Engineer: The target is a Staphylococcus transcription factor of the ArsR/SmtB family: MPSHRSDFDTLTRVTQIFKALSDINRILIMELLQEGEASVGHISHSLSLTQSNVSHQLKLLKSVNLVKSKRQGQSMIYSLDDQHVSTLLKQAI

The starting binder is an antibody Fv: VH: QVQLKQSGAELVRPGASVKLSCKASGYIFTFDAANWLKKRPGQGLEWIARIHPFNGRVYYNENFKDKATLTAEKSSSNVYMQLSSLTSEDSAVYFCAREEYIDDDGQEEIMDVWGTGTTVTVSS VL: DIVMTQSQKFMSTSGGDRVSITCKTSQNVGGNLAWFQQKPGQSPKLLIYSASKRATGVSDRFTGSGSGTEFIFTISYAQSEDLADYFCHQIGSDTSTFGAGTKLELK

The two are predicted to dock like this:
Amino acid sequence: MPSHRSDFDTLTRVTQIFKALSDINRILIMELLQEGEASVGHISHSLSLTQSNVSHQLKLLKSVNLVKSKRQGQSMIYSLDDQHVSTLLKQAI
Amino acid sequence: QVQLKQSGAELVRPGASVKLSCKASGYIFTFDAANWLKKRPGQGLEWIARIHPFNGRVYYNENFKDKATLTAEKSSSNVYMQLSSLTSEDSAVYFCAREEYIDDDGQEEIMDVWGTGTTVTVSS
Amino acid sequence: DIVMTQSQKFMSTSGGDRVSITCKTSQNVGGNLAWFQQKPGQSPKLLIYSASKRATGVSDRFTGSGSGTEFIFTISYAQSEDLADYFCHQIGSDTSTFGAGTKLELK
Repeated sequence: MPSHRSDFDTLTRVTQIFKALSDINRILIMELLQEGEASVGHISHSLSLTQSNVSHQLKLLKSVNLVKSKRQGQSMIYSLDDQHVSTLLKQAI
Repeated sequence: QVQLKQSGAELVRPGASVKLSCKASGYIFTFDAANWLKKRPGQGLEWIARIHPFNGRVYYNENFKDKATLTAEKSSSNVYMQLSSLTSEDSAVYFCAREEYIDDDGQEEIMDVWGTGTTVTVSS
Repeated sequence: DIVMTQSQKFMSTSGGDRVSITCKTSQNVGGNLAWFQQKPGQSPKLLIYSASKRATGVSDRFTGSGSGTEFIFTISYAQSEDLADYFCHQIGSDTSTFGAGTKLELK
């Protein structure tokens, strides 16, 4: 079997996912990103939230590996980190 | 091809209601806002309201908050505007327009794509 | 709401001349100003955004300038296809407003 550390890392990630899902704005951002990747400005526009609010939420989501970013021109583009995040979100609603 | 297709002309009686539609295609419907605007002959454009289809949030021009109701249907990529208690003053061409986010430091949103307009005629 | 004032309802051209249209705003909008063209029976067309930037496919004969509360839209030399109504426009956080428009006519 894989090491005990592998199981602990999984439980830590699950814990972080539940913490991220405890906020409605973070859930809305993740739900929007299931439809496609987007910048802070696009997410702010789509959800009618301030850019500072959206940026803050994305920082939290990125810190727990629920979203990832890439640079495109002068903008940072965000997406869901992997297919497991997308599947989990769809099951939670 | 980004497109907004509006419903056909309406001939209605005073006091009635009408529901206009605007179907979006060629872009992710929930990423951009939609606007409705009024144009009467000899007058300028009047902004009626903006809807964010993702969550249904609406911002109304105060002069239209008792006249217009905006809704969106994500499954069909449709935006609707219902006009109530119609009078001759409501006879106009009504446009829908996409409000797209752009990454610009001067202006962050533009109304870049417009429908062709829906003529509403209120007659006795 | 921000009031958008276009003091000239009508402007005349004999063709080939320079035409300038002014828009004044009741509050400082920075560079948040757009210009639209509308021909009879047609939808508005975005020409200028962010006060001075041309939209895709718009001729370089159309320019915009200004900031704050006073903005100018210029056609470097007017052509017959430029006969239309021209509107300034701004998008606020909650609301959006248009100028009353300026009609460009043939002398």

Where is the site?

Analyst: It spans helical residues L28, E31, L32 and E35, the loop from G36 to S39, helical G41, H42 and H45 to L47, plus S48, Q51 and S75. Target residues have no prefix, while H: and L: mark the binder's heavy and light chains, each numbered sequentially. All structures and effects here come from a structural model, so they are plausible but unmeasured. The template, our best design so far, is initially the starting Fv. It has no reliable pose, so its residues have no assignable contacts.

Engineer: What do H:H52Y and H:N55S do in CDR-H2?

Analyst: Their predicted effect is negative. One ring grows and a polar side chain shortens, but no dependable pose emerges to show why that hurts.

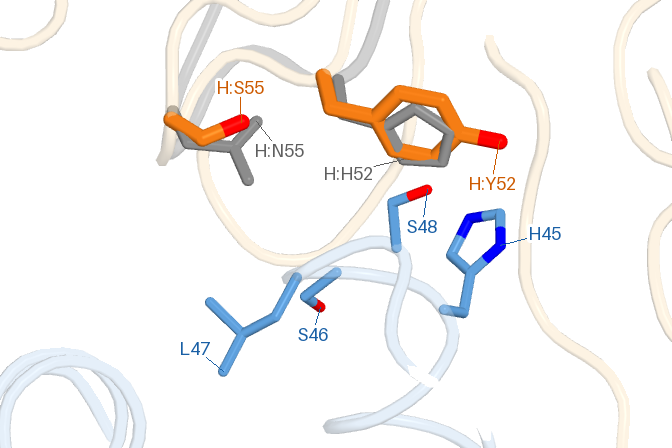
H:H52Y and H:N55S are shown with old side chains in gray, new ones in orange and target H45 to S48 in blue. These views use one predicted model apiece and draw its polar contacts as dashes; the text counts only contacts that most of the models share.

Engineer: And H:F54N with H:Y59Q, in the same loop?

Analyst: The predicted effect is about neutral, and the template stays. Trading two aromatic rings for polar amides leaves the binder's placement unresolved.

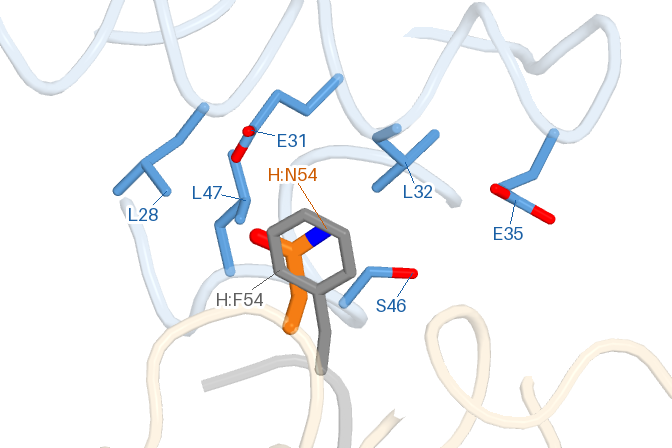
H:F54N appears beside target L28, L32, S46 and L47.

Engineer: What about H:F31I in CDR-H1 with H:E99Q in CDR-H3?

Analyst: This pair has a negative predicted effect. Isoleucine keeps position 31 nonpolar and glutamine removes a charge, but neither has contacts we can trust.

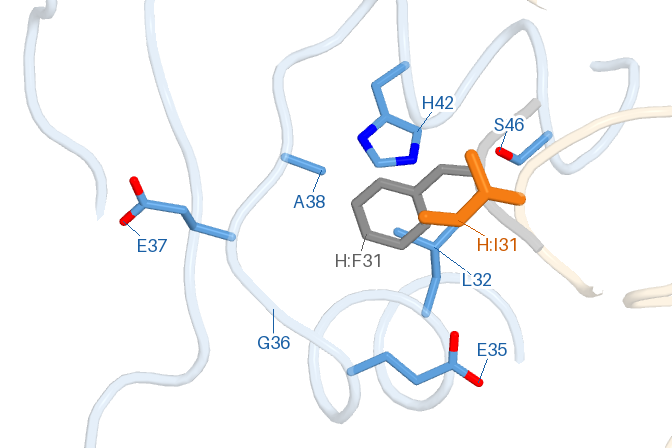
H:F31I is drawn with target L32, A38, H42 and S46.

Engineer: Suppose the swaps are H:A33G in CDR-H1 and H:Y101R in CDR-H3.

Analyst: The prediction is negative. Glycine may loosen its loop, and arginine replaces a ring with a flexible cation, though without a firm pose either explanation is a guess.

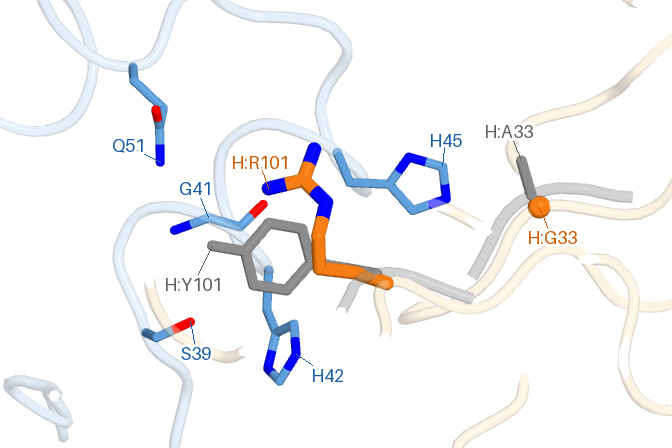
H:Y101R and H:A33G are shown with target G41, H42, H45 and Q51.

Engineer: How do the neighbours H:F31L and H:D32P fare?

Analyst: Together their computed effect is negative, and the docking stays uncertain. Proline restricts the backbone and removes aspartate's hydrogen-bonding group, which could matter.

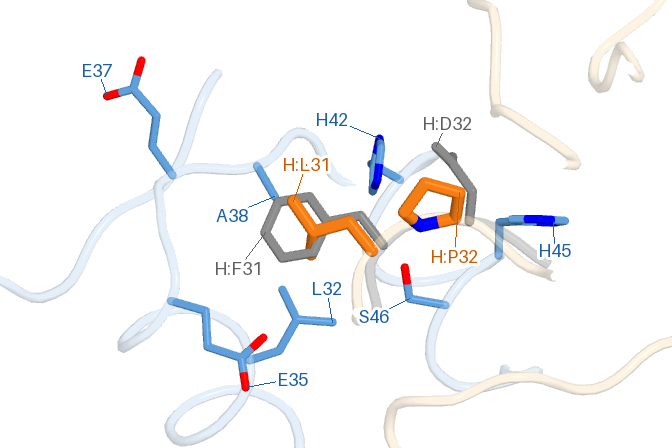
H:F31L and H:D32P appear near target L32, H42, H45 and S46.

Engineer: What follows from H:I28V in CDR-H1 with H:F54Y?

Analyst: A negative predicted effect. The design loses just a methyl group and gains a hydroxyl, and there is no clear interface to explain the cost.

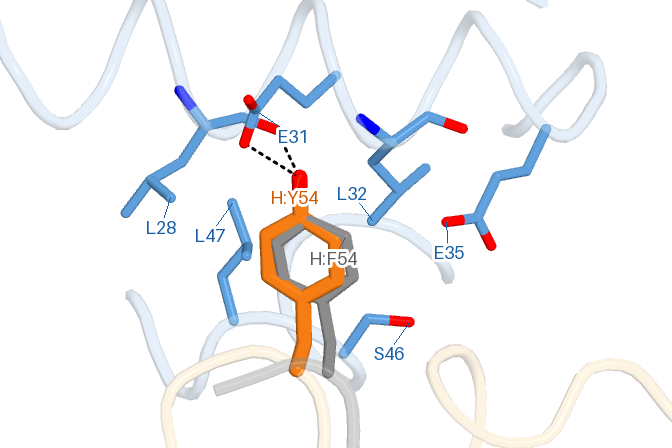
H:F54Y is drawn against target L28, E31, L32 and L47.

Engineer: And H:F31Y with H:D32S?

Analyst: That comes out negative in the model. CDR-H1 gains two hydroxyls and loses a charge without finding a definite place on the target.

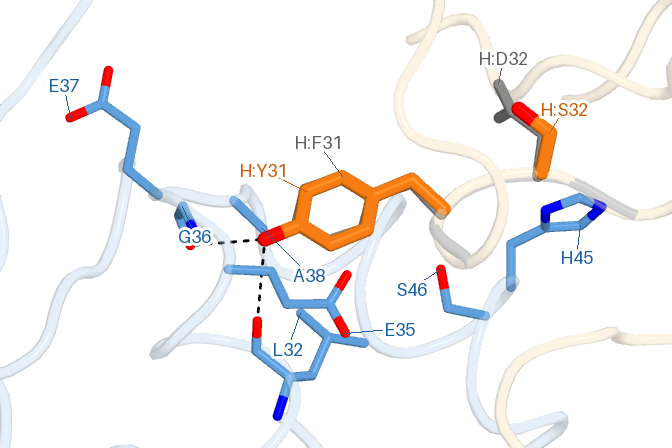
H:F31Y and H:D32S are shown alongside target L32, A38, H45 and S46.

Engineer: What happens with H:A33H and H:E99S?

Analyst: The predicted effect is negative. Bulk is added in CDR-H1 and an acid removed in CDR-H3, but the pose is too doubtful to blame either.

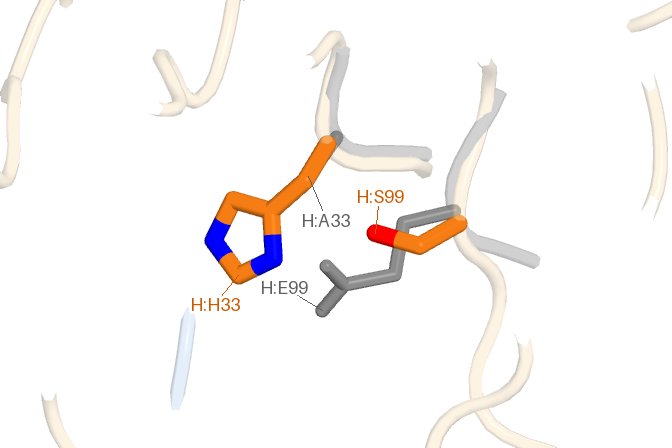
H:E99S and H:A33H are shown with the old binder laid onto the new pose and no target residue close enough to draw.

Engineer: How about pairing H:F31Y with H:E109Y in CDR-H3?

Analyst: Here too the modelled effect is negative. Tyrosine is common in antibody interfaces, yet adding two establishes no convincing pose.

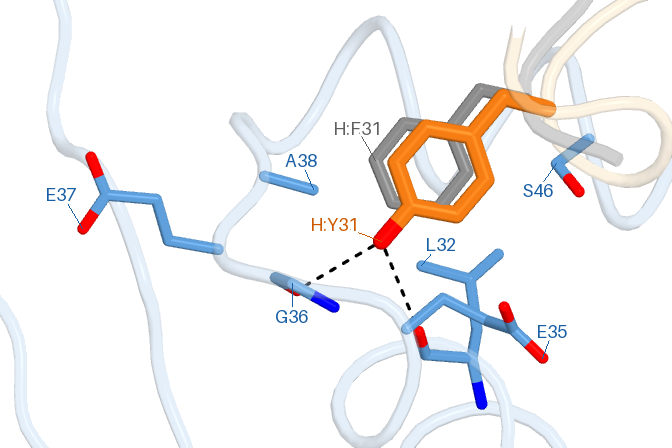
H:F31Y appears with target L32, E35 to A38 and S46.

Engineer: What do H:H52N and H:F54W give?

Analyst: They give a negative prediction. Asparagine is smaller than histidine and tryptophan larger than phenylalanine, but where the reshaped CDR-H2 sits remains unknown.

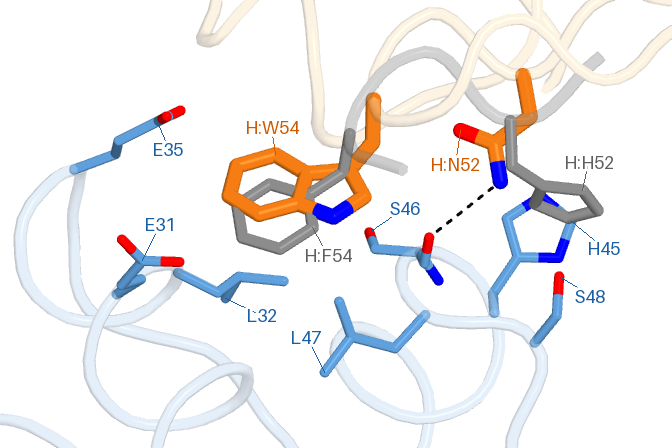
H:F54W and H:H52N are drawn near target L32, E35 and H45 to S48.

Engineer: And H:N55R with H:Y59D?

Analyst: Their effect is predicted to be negative. They put opposite charges into CDR-H2, with no identifiable target partner for either.

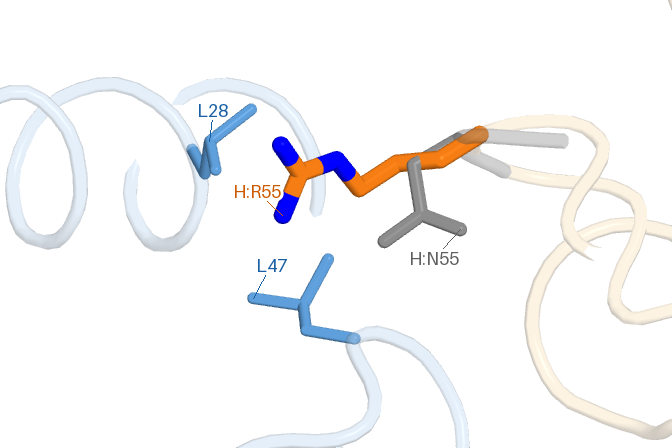
H:N55R is shown beside target L28 and L47.

Engineer: Suppose H:F31L comes with H:R57N in CDR-H2.

Analyst: The computed effect is negative. A ring and a positive charge go together, and the unsettled pose cannot separate their roles.

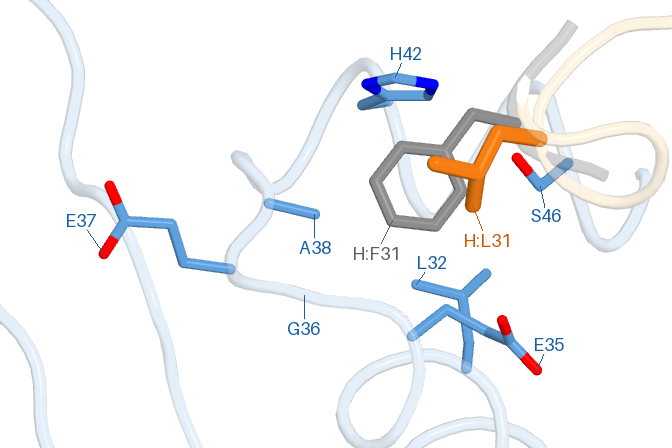
H:F31L appears with target L32, G36, A38 and H42.

Engineer: What about H:R57Y and H:Y59K?

Analyst: Negative, according to the prediction. The loop's aromatic and basic groups effectively change places, again with no trustworthy contacts to interpret.

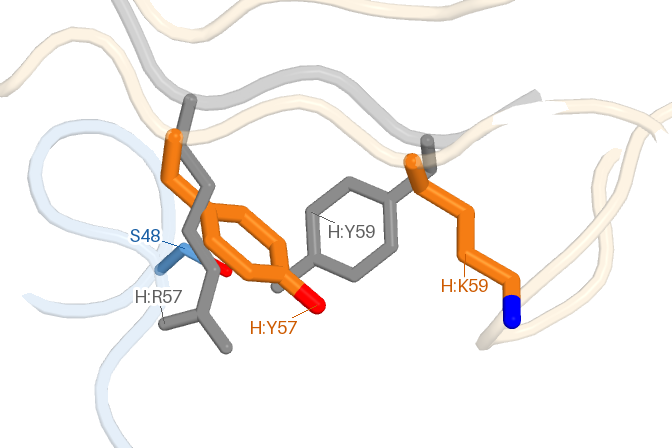
H:R57Y and H:Y59K are drawn with target S48.

Engineer: How does H:F31Y do alongside H:Y59L?

Analyst: The predicted effect is negative, with placement still uncertain. All three designs containing H:F31Y fall behind, which casts suspicion on it, although each includes another swap.

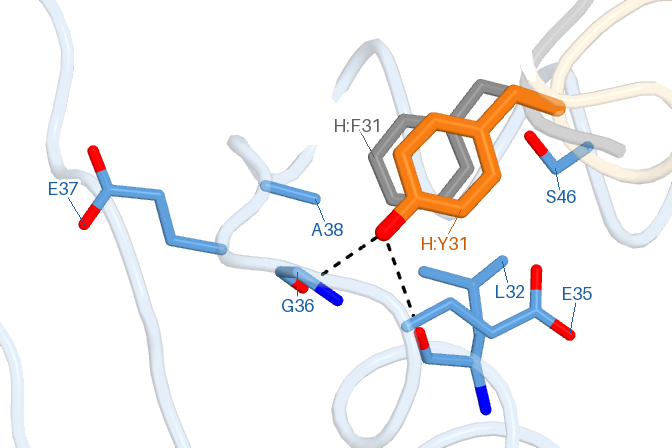
H:F31Y is shown near target L32, E35, A38 and S46.

Engineer: And H:A34V in CDR-H1 with H:F54L?

Analyst: The predicted effect is strongly positive, and this design becomes the template. It has a defined pose, in which H:L54 nestles against target L28, L32, S46 and L47. Three leucines make that patch largely hydrophobic. A compact aliphatic side chain plausibly fits it better than phenylalanine, tyrosine or tryptophan, while the similarly sized asparagine is too polar to pack well. H:V34 makes no consistent target contact, but it might support the loops from within, so neither swap can take sole credit.

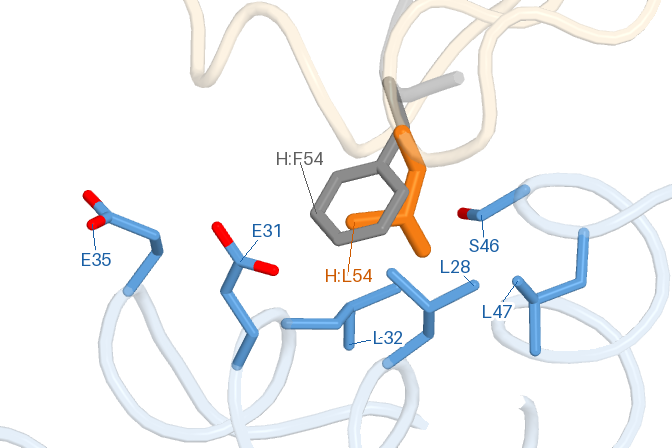
H:F54L is drawn with target L28, L32, S46 and L47.

Engineer: What do H:D32Y and H:Y101Q change?

Analyst: In the template, H:D32 hydrogen-bonds to target H42 and H45, while H:Y101 lies against G41 and both those histidines. Replacing them has a strongly negative predicted effect, so the template stays. The binder no longer has a reliable pose. The histidines probably favor a short hydrogen-bond acceptor with a broad ring beside it. Tyrosine may be too bulky for the first role and glutamine too slender for the second, but their shares of the loss are unknown.

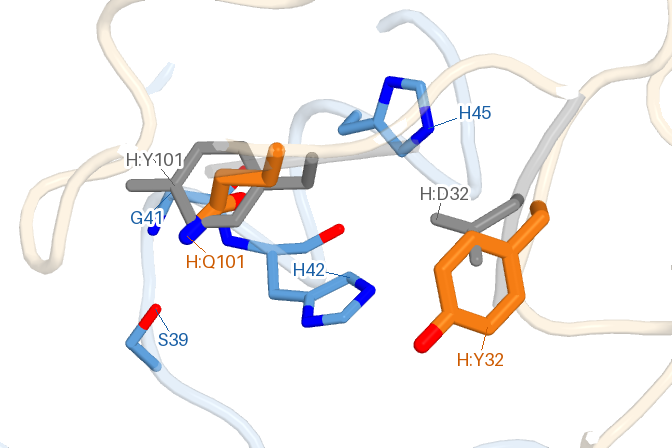
H:Y101Q and H:D32Y are laid onto the earlier design's pose, beside target S39, G41, H42 and H45.

Engineer: What about H:R57K with L:N32K in CDR-L1?

Analyst: H:R57 donates a hydrogen bond to the backbone of target S48, and L:N32 has no persistent contact with the target. The pair's predicted effect is positive, and both swaps join the template. H:K57 only grazes L47 and S48, while L:K32 still has no regular partner. Elsewhere, H:F31 gains packing against target A38. The binder may settle a little differently once the arginine is gone, but the contacts do not clearly explain the gain or show which swap supplies it.

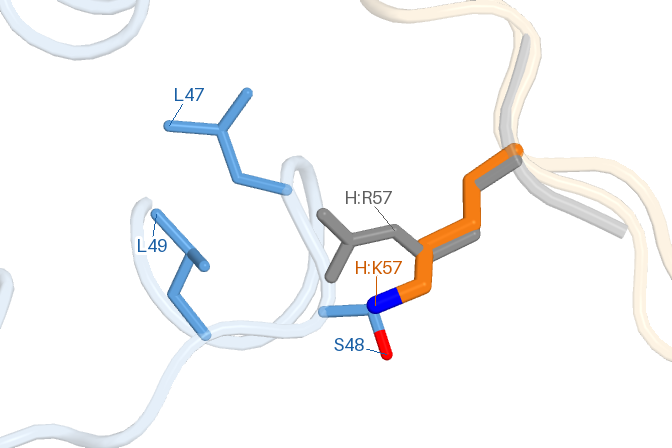
H:R57K appears next to target L47, S48 and L49.

Engineer: And H:L54R with H:Q107E in CDR-H3?

Analyst: H:L54 rests on target L28, L32, S46 and L47, and H:Q107 hydrogen-bonds to Q51. The model predicts a large negative effect, so neither swap is kept. H:R54 packs against L28, E31 and L47 and forms salt bridges with E31 and E35, but loses L32 and S46. H:T30 gains a hydrogen bond to E35, while framework residue H:K74 loses its salt bridge to E31. H:E107 keeps the bond to Q51.

Arginine probably pays for bringing a charge onto a hydrophobic patch, and competes for an acid that already has a partner. New salt bridges need not repay such costs. The added charge at H:E107 may also contribute.

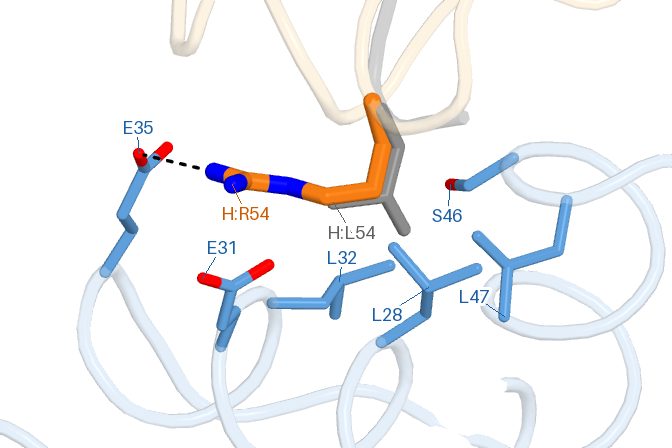
H:L54R is shown among target L28, E31, L32, E35 and L47.

Engineer: Which design is best overall?

Analyst: The one carrying H:A34V, H:F54L, H:R57K and L:N32K: VH: QVQLKQSGAELVRPGASVKLSCKASGYIFTFDAVNWLKKRPGQGLEWIARIHPLNGKVYYNENFKDKATLTAEKSSSNVYMQLSSLTSEDSAVYFCAREEYIDDDGQEEIMDVWGTGTTVTVSS VL: DIVMTQSQKFMSTSGGDRVSITCKTSQNVGGKLAWFQQKPGQSPKLLIYSASKRATGVSDRFTGSGSGTEFIFTISYAQSEDLADYFCHQIGSDTSTFGAGTKLELK

Relative to the start, the predicted effect is strongly positive, and the interface is modelled with confidence.

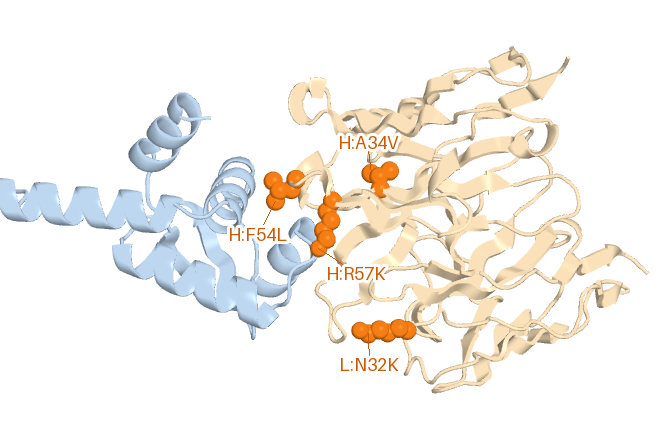
The whole final complex shows the target in pale blue, the binder in pale orange and side chains that differ from the start as orange spheres.

Engineer: So what does this target want from a binder?

Analyst: The predictions favor a heavy-chain interface covering a hydrophobic patch and a pair of histidines. The patch suits a compact nonpolar side chain, H:L54, against L28, L32 and L47. Beside it, the ring of H:F31 packs against L32, G36, A38 and H42, while its backbone hydrogen-bonds to H42 and S46. Target H42 and H45 appear to prefer a short acceptor at H:D32 and an aromatic at H:Y101, with H:E99 and H:E109 also lying against H45.

Polar groups line the edges. H:H52 and H:N55 hydrogen-bond to the target backbone from H45 to L47, H:Y59 to S48 and H:Q107 to Q51. Along the acidic side, H:K74 pairs with E31 and H:I28 touches E35.

The predictions argue against aromatic bulk or arginine in place of H:L54, against replacing H:F31, and against giving up H:D32 and H:Y101 together. Because every swap comes paired, these preferences are inferences. They favor matching each patch's shape and polarity over simply adding hydrogen bonds or salt bridges.